# ThiS and an antibody Fv: a tour of the interface

## The starting design and its target

The target is the sulfur carrier protein ThiS from an alphaproteobacterium, a small protein that carries sulfur for thiamin synthesis; the sequence used may be one domain of it. The binder is an antibody Fv, one heavy and one light variable domain. Nothing here is measured at the bench: structures and binding effects alike are computational predictions.

Target, ThiS: MIIYLNGEERQVPAGTSLPELIGQLELDPRGVAVERNREIVMKSHWDQTILAEGDQLELVQFVGGG

Starting design, heavy then light: VH: QVQLVQSGAEVKKPGSSVKVSCKASGGSIIDFIPSWVRQAPGQGLEWMGWIFPRFGVINYAQKFQGRVIITADESSNTAYMELNSLKSEDTAVYYCAKVDLERTPNGVITFTLAFDIWGQGTMVTVSS VL: DIVLTQTPLSLPVSLGDQASISCRSSQSLLLSDGNNYLHWYLQKPGQSPKLLIYKASNRASGVPDRFSGSGSGTDFTLKISRVEAEDLGVYFCSQTVTPDNVTFGAGTKLELK

Folding the sequences together gives this model.
Amino acid sequence: MIIYLNGEERQVPAGTSLPELIGQLELDPRGVAVERNREIVMKSHWDQTILAEGDQLELVQFVGGG
Amino acid sequence: QVQLVQSGAEVKKPGSSVKVSCKASGGSIIDFIPSWVRQAPGQGLEWMGWIFPRFGVINYAQKFQGRVIITADESSNTAYMELNSLKSEDTAVYYCAKVDLERTPNGVITFTLAFDIWGQGTMVTVSS
Amino acid sequence: DIVLTQTPLSLPVSLGDQASISCRSSQSLLLSDGNNYLHWYLQKPGQSPKLLIYKASNRASGVPDRFSGSGSGTDFTLKISRVEAEDLGVYFCSQTVTPDNVTFGAGTKLELK
Repeated sequence: MIIYLNGEERQVPAGTSLPELIGQLELDPRGVAVERNREIVMKSHWDQTILAEGDQLELVQFVGGG
Repeated sequence: QVQLVQSGAEVKKPGSSVKVSCKASGGSIIDFIPSWVRQAPGQGLEWMGWIFPRFGVINYAQKFQGRVIITADESSNTAYMELNSLKSEDTAVYYCAKVDLERTPNGVITFTLAFDIWGQGTMVTVSS
Repeated sequence: DIVLTQTPLSLPVSLGDQASISCRSSQSLLLSDGNNYLHWYLQKPGQSPKLLIYKASNRASGVPDRFSGSGSGTDFTLKISRVEAEDLGVYFCSQTVTPDNVTFGAGTKLELK
């Protein structure tokens, strides 16, 4: 399925969860903030967030990645 | 062409509060990381905190935790820093500053807190 | 807090001199992404600080190529190949390894002999 990560098209498996996407990007989840379709996704809700076709995600890591 | 313009100088008594404004032009405040740094006369720079308004994330320097409130208002394109319970040692020039967002090759947006644009500074004098 | 120690605190020069300013960190500023989160600023008299170098060696937009940054881990250097009058002022290093703990060096004043 197609999602938009920070304005760029990305193909992911159908049923991909938000934590799975964060893991695929090799991000430290402690330094990540997420907006999905212009709404903040609180970290306590990440496990319940399943991505859908056409989702517009803004992911920010506010420390240099690693 | 981003600019940050701060409110004018203030003279305050000990125990009072000050609220300094920082109006952005040439870009939207929600796309910056408005940050506050102060400089006492003849002294170095001291970071106070930052806000990422889009995500509602705020970090304060431990020294100022409980005394400083940093906010941003999208409709006026303005960030604010309020410092409470003022003391004479709070006499300083207060700067707002920003960083830009960066895109990594894997599509993630990041920032480094390298302050690329600074406001002109606001002198706050605390005296009895 | 990560402590940044700048040397010298005062650097008298003649115009046209080469100048070298050191910043030493109490902890490594090198993160796993391969970047050093050490930045340099110039504050001219009566002005706000201006970013010169970010991530140890990258010049900010509009900064002349006579400025260069180098170093990794705990030891960093800012060099000015030919000092001009507009370069006089106080130079600060800053570290941003974690988002909740930004610190600055005490500054190095570049001034005429």

Residues are numbered sequentially along each chain. The starting design does not sit anywhere dependable: the modelling finds no placement on ThiS that it can trust, so its contacts cannot be read. It serves as the first template. Each mutant below is made from the current template and replaces it only if it scores better.

## Heavy Ala/Phe111 and the light CDR-L3

The first mutant carries one change, heavy F111A in CDR-H3. It is superior to the starting design by the score and becomes the template. What Phe111 does beforehand is unknown, for want of a reliable pose. Ala111 now pairs backbone to backbone with target Gln61 and rests against target Phe62. A small side chain probably lets the loop lie close to the target here.

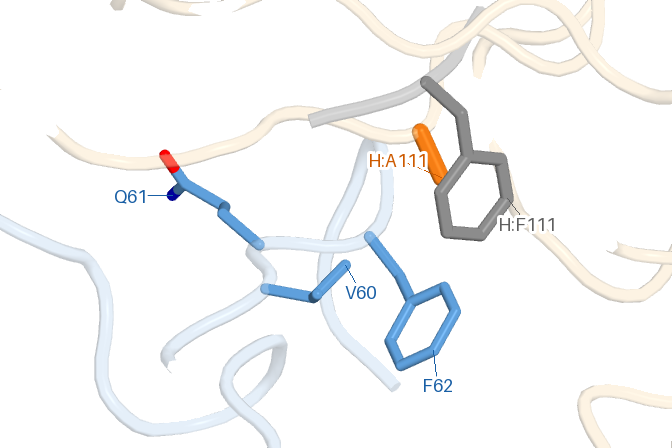
Heavy F111A, with the old side chain in gray, the new one in orange and target residues Val60, Gln61 and Phe62 in blue. Each close-up shows one of several predicted models, with close polar atoms joined by dashes; the text follows the consensus of the predictions, so the two can differ.

The next mutant combines light V97N and light T98M, both in CDR-L3. Its score is essentially level with the template's, so the template stays. Val97 makes only slight contact with target Val63 and Gly64, and Asn97 keeps just the touch on Val63. Position 98 grazes Val63 as either Thr or Met. With so little contact before or after, a flat result is unsurprising.

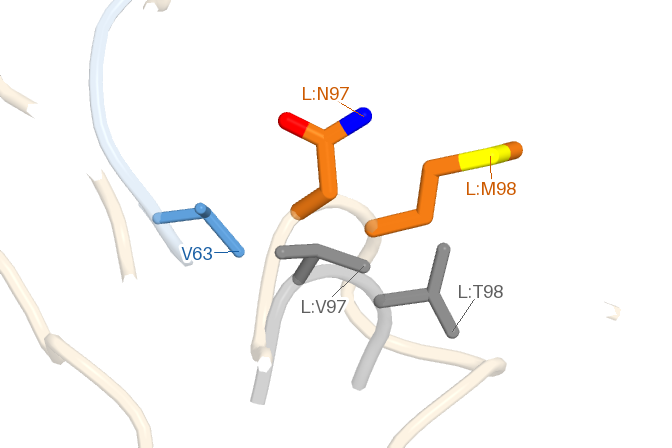
Light V97N and T98M beside target Val63.

## Heavy CDR-H2 over Ile40 and Phe62

Three changes come together in the next mutant: heavy G56E and V57L in CDR-H2, and light P99A in CDR-L3. The modelled interaction gets stronger, and all three enter the template. Glu56 lies against target Ile40, which Gly56 only grazes. Leu57 reaches Phe62, where Val57 has no lasting contact, and light Ala99 keeps the contact with Phe62 that Pro99 has. The backbone of heavy Asn106 also gains a hydrogen bond to target Arg10. The extra nonpolar reach of Leu57 may help, but the three changes are not separated.

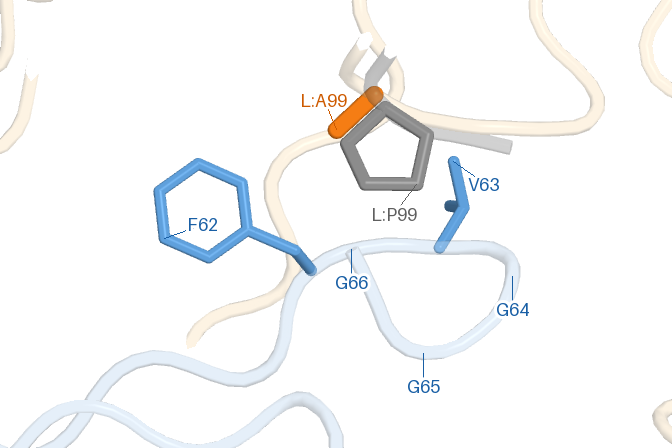
Light P99A near target residues Phe62, Val63, Gly64, Gly65 and Gly66.

Another triple follows, with heavy E56G, heavy A111F and light T98S. It is predicted to impair binding, and the template is kept. Gly56 loses Ile40, and Ser98 loses the faint touches of Thr98 on Val63 and Gly64. Phe111 lies on Val60 and Phe62, but the backbone pairing of Ala111 with Gln61 is gone. Heavy Phe52 also leaves Phe62, and Arg54 leaves Glu35 and Glu58. New contacts of heavy residues 108 to 110 with Leu59 and Gln61 do not make up for this. The bulk of Phe111 may shift the loop, though the mutant cannot assign the blame.

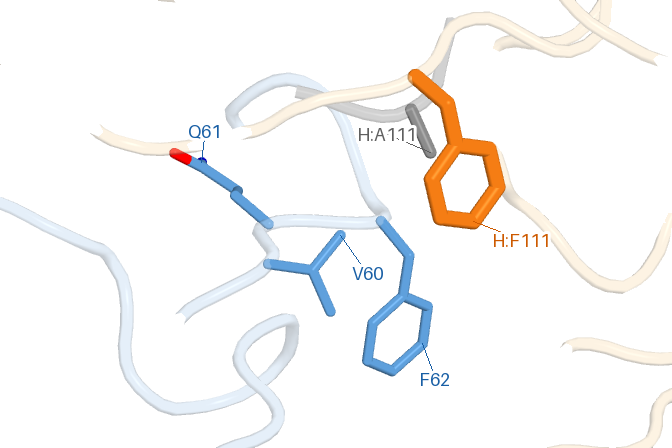
Heavy A111F with target residues Val60, Gln61 and Phe62.

Heavy L57F is tried alone, and it is inferior to the template by the score. Phe57 keeps the contact with Phe62 and adds one with target Ala33. Three backbone hydrogen bonds also appear, from heavy Ile109 to Leu59, light Val97 to Gly64 and light Ala99 to Val63, while Arg54 loses its contact with Glu58. By count this looks like a gain, so the contacts do not explain the result. The rigid ring may simply fit less well than flexible Leu. Leu57 stays in the template.

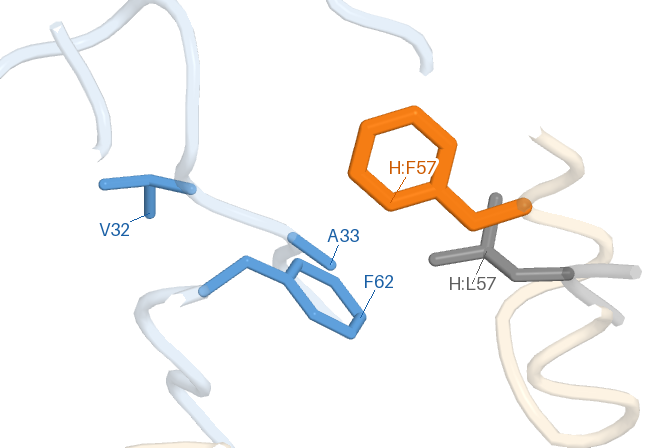
Heavy L57F with target residues Val32, Ala33 and Phe62.

## Heavy Arg54, Arg103 and the CDR-H3 strand

The next mutant joins heavy I33L in CDR-H1 with heavy R103H and A111Y in CDR-H3. Here the modelled interaction gets much weaker, and the template is unchanged. In the template, Ile33 lies on Phe62, Ala111 pairs with Gln61, and Arg103 forms a salt bridge with target Glu8 and a side-chain hydrogen bond to the backbone of Asn6. In the mutant the whole placement becomes unreliable, so no new contacts can be read. Swapping Arg103 for His, which is mostly uncharged at neutral pH, could cost the pairing with Glu8, but any of the three changes may be responsible.

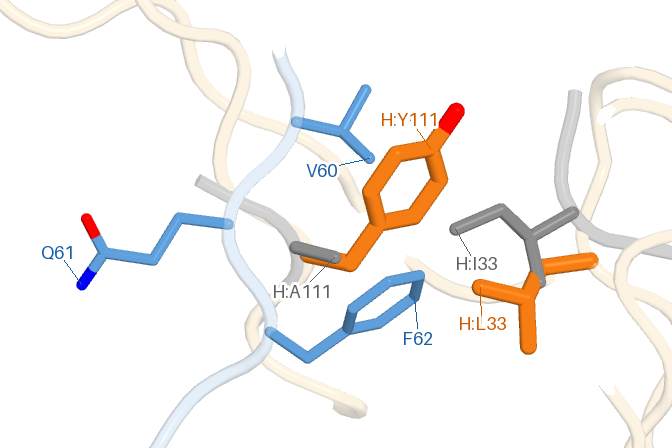
Heavy A111Y and I33L with target residues Val60, Gln61 and Phe62.

Heavy R54W and N59D in CDR-H2 are then combined with heavy I109F in CDR-H3. The result is predicted to impair binding, and the template stands. Trp54 still touches Glu35 and Glu58 and hydrogen-bonds to Glu35, but it has no positive charge to replace the salt bridge of Arg54, a likely cost. Asp59 comes just within reach of Gly66, where Asn59 has no steady contact. Phe109 keeps Ile109's contacts with Asn6 and Val60 and its backbone pairing with Gln61, adding one with Leu59. Val108 and Thr112 gain contacts nearby, while Asn106 loses Arg10. The share of each change is unknown.

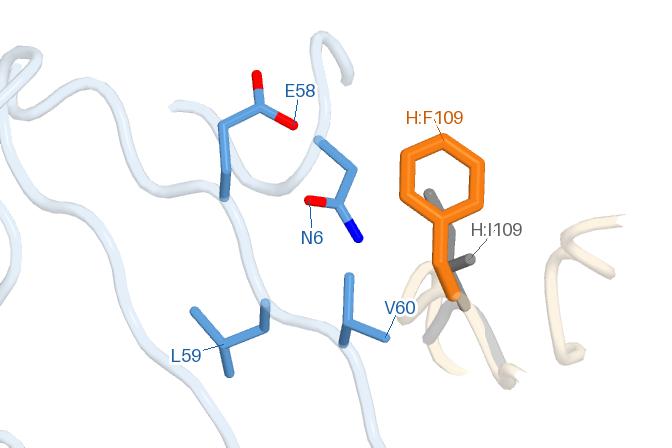
Heavy I109F with target residues Asn6, Glu58, Leu59 and Val60.

A double mutant pairs heavy R54K with heavy A111F. By the score it is inferior, so the template does not move. Lys54 switches its salt bridge from Glu35 to Glu58, keeping a charge pair. Phe111 again touches Val60 and Phe62 without the backbone pairing to Gln61. Contacts of Phe52 with Phe62, Ile109 with Val60 and Asn106 with Arg10 disappear, while Phe55 gains Ile40 and residues 108 and 109 gain Leu59. Since Lys preserves the charge, the bulk at 111 is the likelier problem, though this mutant does not prove it.

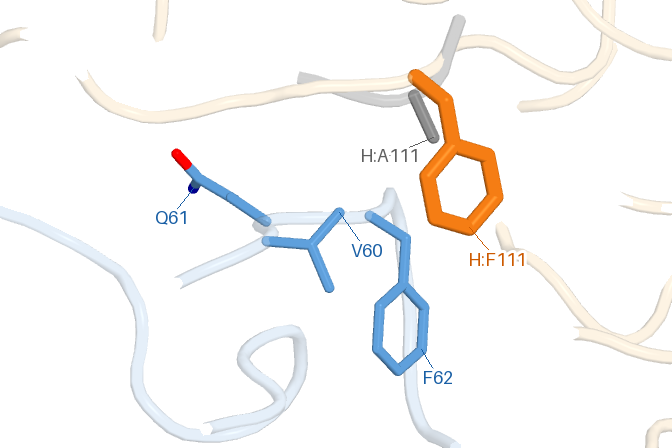
Heavy A111F with target residues Val60, Gln61 and Phe62.

## Heavy Thr112, Ile109 and the light-chain edge

Heavy T112L, in CDR-H3, is a single change. It leaves the score practically where it was, and the template is retained. Thr112 only grazes Val63, and Leu112 has no lasting contact at all. A position that contributes so little probably has little to lose.

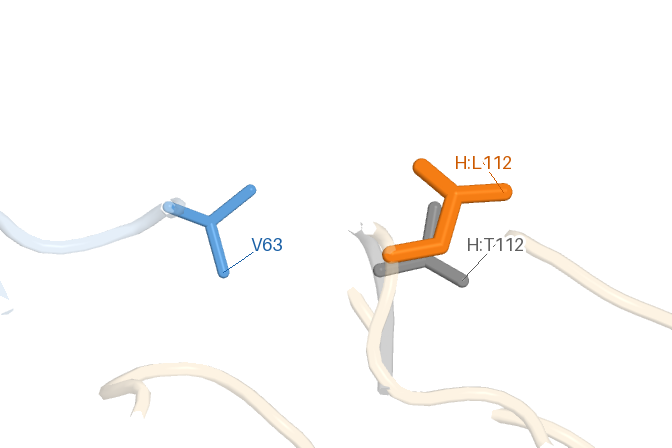
Heavy T112L with target Val63.

The same T112L returns with heavy I109Y and light T98H. Now the modelled interaction gets weaker, and the template remains. Tyr109 keeps Asn6 and the backbone pairing with Gln61 but gives up Val60; its polar hydroxyl may suit that nonpolar neighbor poorly. His98 grazes Val63 and Gly64 just as Thr98 does. Elsewhere, the hydrogen bonds from Arg103 to Asn6 and from Asn106 to Arg10 are lost, and Val108 gains Leu59. T112L alone is neutral, so suspicion falls on the other two changes, or on the combination.

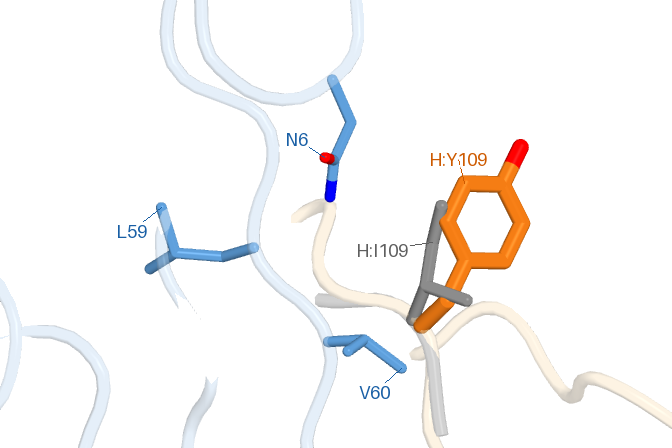
Heavy I109Y with target residues Asn6, Leu59 and Val60.

Heavy R54K comes back with two light CDR-L3 changes, T96S and A99S. This mutant is about equal to the template, which stays in place. Lys54 again trades the salt bridge with Glu35 for one with Glu58. Ser96 touches Val63 as faintly as Thr96 does, Ser99 remains against Phe62, and light Leu31 settles on Val63. One positive charge facing two glutamates can apparently find a partner either way.

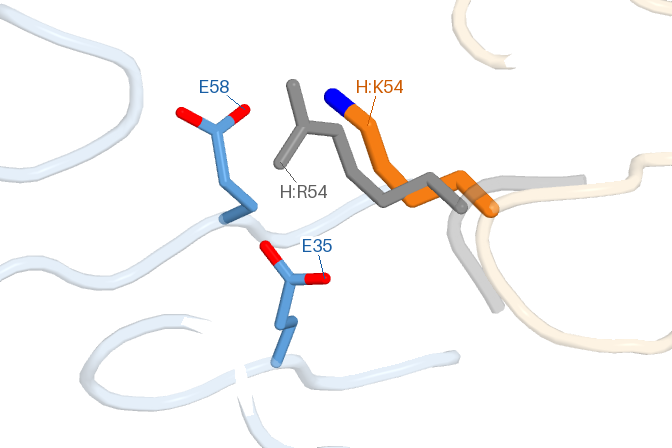
Heavy R54K with target residues Glu35 and Glu58.

Heavy I33V, in CDR-H1, makes no real difference to the score, and Ile33 is kept. Val33 loses the steady contact that Ile33 has with Phe62. Val is only slightly shorter and equally nonpolar, and other residues still cover Phe62, which may be why the loss goes unpunished.

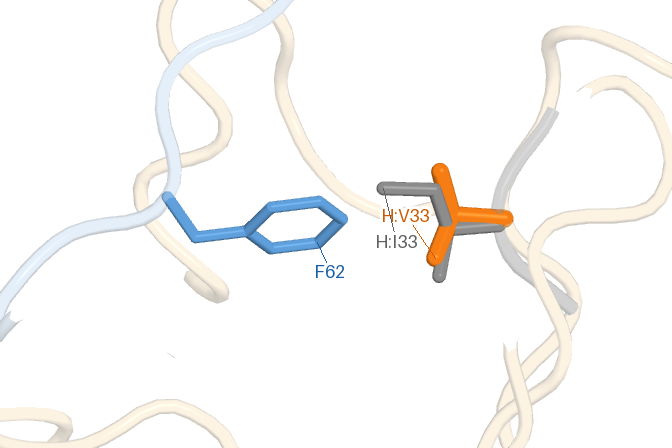
Heavy I33V with target Phe62.

Light L31F, in CDR-L1, also scores on a par with the template, so Leu31 remains. Phe31 turns a glancing touch on Val63 and Gly64 into a fuller contact, and light Ala99 gains a backbone pairing with Val63. Nothing in these contacts explains why the score stays flat.

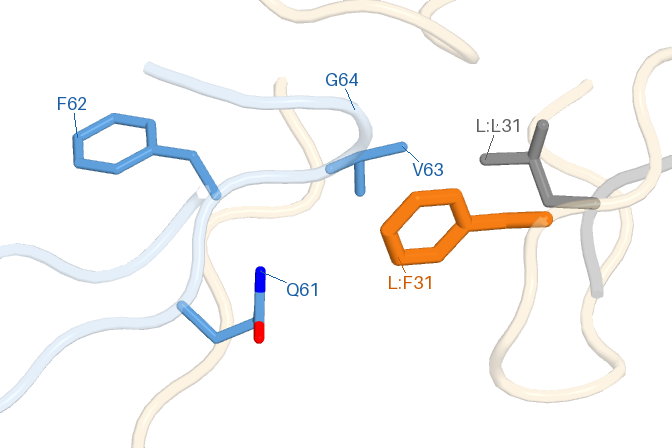
Light L31F with target residues Gln61, Phe62, Val63 and Gly64.

Heavy N106Q in CDR-H3 is grouped with light A60F in CDR-L2 and light A99S in CDR-L3. Once more the score hardly shifts, and none of the three is adopted. Residue 106 bonds to Arg10 through its backbone, which Gln preserves. Position 60 has no steady target contact as Ala or Phe, and Ser99 stays on Phe62 like Ala99. The contacts that matter here seem indifferent to these side chains.

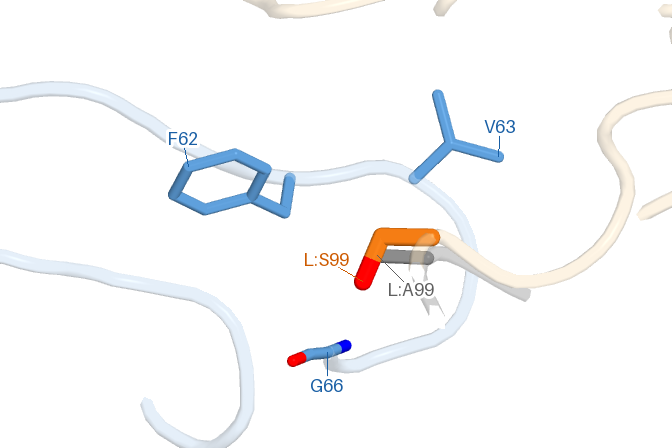
Light A99S with target residues Phe62, Val63 and Gly66.

## Heavy CDR-H1 and the end of CDR-H3

Heavy I30K in CDR-H1 and heavy T110I in CDR-H3 are made together. The pair is predicted to improve binding, and both changes join the template. Ile30 has no lasting contact, whereas Lys30 comes within faint reach of Glu35, whose opposite charge may favor it. Thr110 grazes Gln61 and Val63; Ile110 makes a firmer contact with Gln61. The two changes are not tested apart.

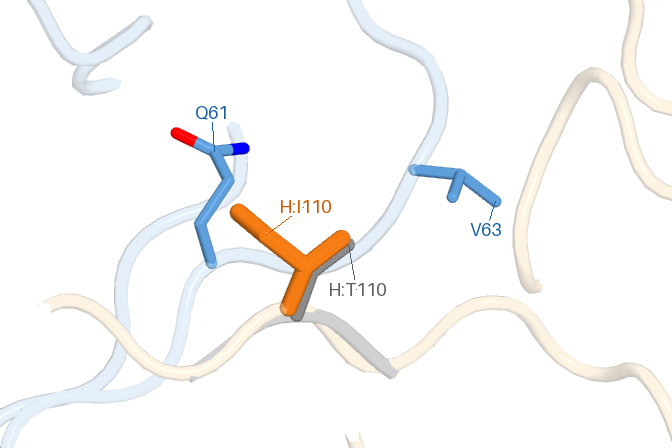
Heavy T110I with target residues Gln61 and Val63.

Heavy L113M, at the far end of CDR-H3, is a lone change. Superior to the template by the score, it takes over as the new one. Leu113 lightly touches Phe62; Met113 does the same and also reaches Val63, while light Ala99 gains a backbone pairing with Val63. The longer, flexible Met side chain probably suits this nonpolar patch.

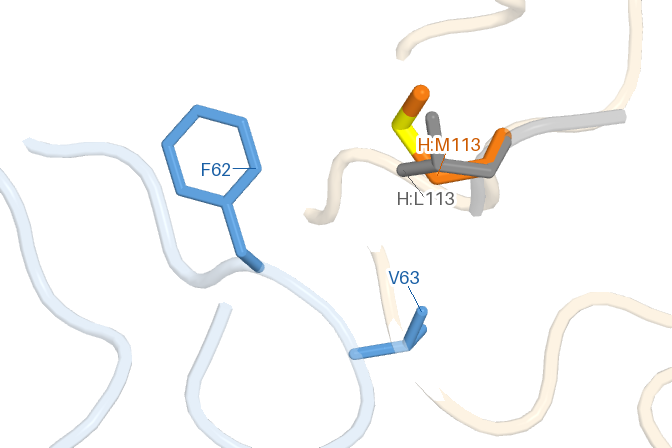
Heavy L113M with target residues Phe62 and Val63.

## Heavy CDR-H2 again, with the light CDR-L3

Heavy F52M and P53L, in CDR-H2, go in with light D100S, in CDR-L3. The modelled interaction gets stronger, and the template takes all three. Met52 holds on to Phe62 but gives up the contact Phe52 has with Val60. Position 53 has no steady contact before or after, and Ser100 newly grazes Gly66, which Asp100 does not. These modest shifts do not account for the gain, nor show which change brings it.

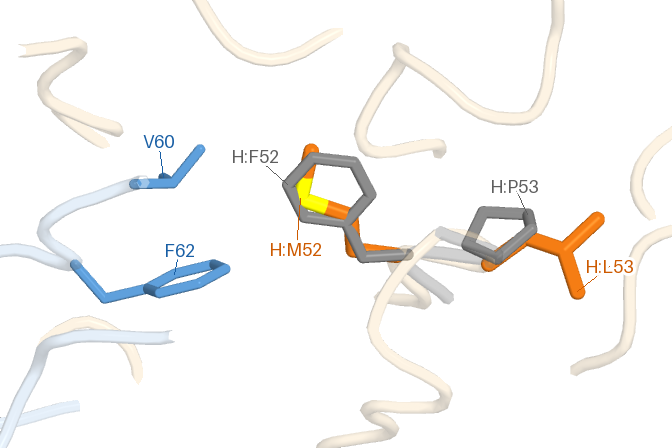
Heavy F52M and P53L with target residues Val60 and Phe62.

Heavy F55Y in CDR-H2 is combined with light T96V and V97P in CDR-L3. The mutant is inferior by the score, and the template holds. Tyr55 keeps every contact of Phe55, with Ala33, Val34, Glu35, Glu58 and Val60, and adds a side-chain hydrogen bond to the backbone of Leu59. Val96 presses more firmly on Val63, while Pro97 loses Val63 and keeps only a touch on Gly64. The contacts do not explain the drop, and its source stays open.

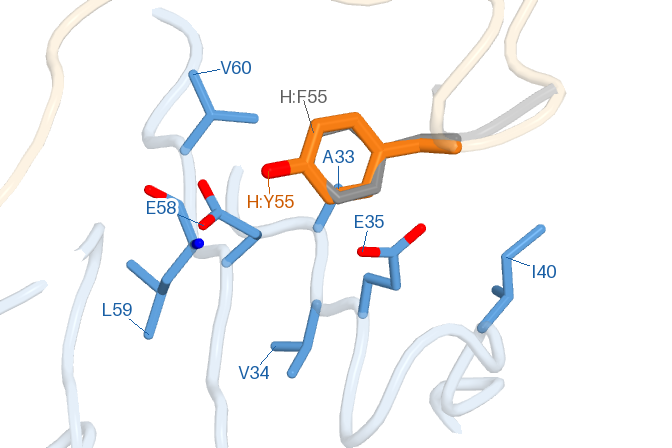
Heavy F55Y with target residues Ala33, Val34, Glu35, Ile40, Glu58, Leu59 and Val60.

## The final design

The best design is the template that carries heavy F52M and P53L with light D100S, on top of the earlier adopted changes. Its predicted score is far better than the starting design's, and its modelled placement is now confident.

Final design, heavy then light: VH: QVQLVQSGAEVKKPGSSVKVSCKASGGSIKDFIPSWVRQAPGQGLEWMGWIMLRFELINYAQKFQGRVIITADESSNTAYMELNSLKSEDTAVYYCAKVDLERTPNGVIIATMAFDIWGQGTMVTVSS VL: DIVLTQTPLSLPVSLGDQASISCRSSQSLLLSDGNNYLHWYLQKPGQSPKLLIYKASNRASGVPDRFSGSGSGTDFTLKISRVEAEDLGVYFCSQTVTASNVTFGAGTKLELK

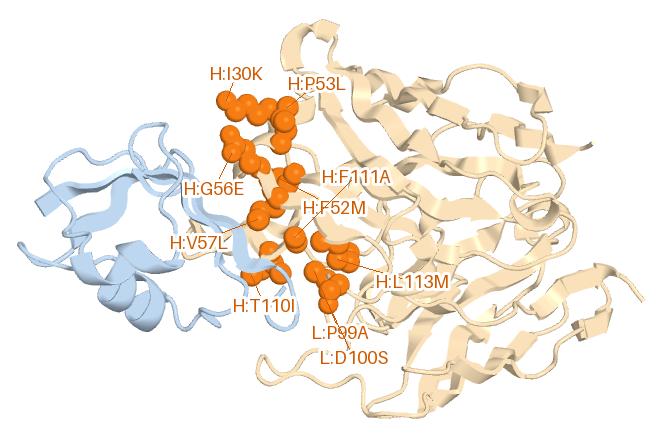
The whole final complex, with the target in pale blue, the binder in pale orange and the side chains that differ from the start as orange spheres.

## What ThiS wants from a binder

The predictions favor a mostly nonpolar surface around target Phe62, built by heavy Ile33, Trp50, Met52, Leu57, Ala111 and Met113 with light Ala99. Heavy 111 should stay small: removing Phe helps on its own, and every later mutant with Phe or Tyr there does worse, though always alongside other changes. Leu is favored over Phe at heavy 57, and Met over Leu at heavy 113, each from a single change. Ile and Val score alike at heavy 33.

Beside this patch, a positive charge at heavy 54 suits Glu35 and Glu58. Lys appears tolerable there, while Trp occurs only in a weaker combination. Heavy Phe55 covers the same region. In CDR-H3, the backbone pairing with Gln61 is worth protecting, and Ile109 is the safer choice, since Phe and Tyr appear only in weaker mixed mutants. Arg103 is also best kept, with the same caution about His.

The light chain mainly lines the edge near Val63, Gly64 and Gly66. Small changes at light 96 to 99 are often neutral, so the predictions favor spending effort on the heavy chain first, and avoiding added bulk where its loops already lie close to ThiS.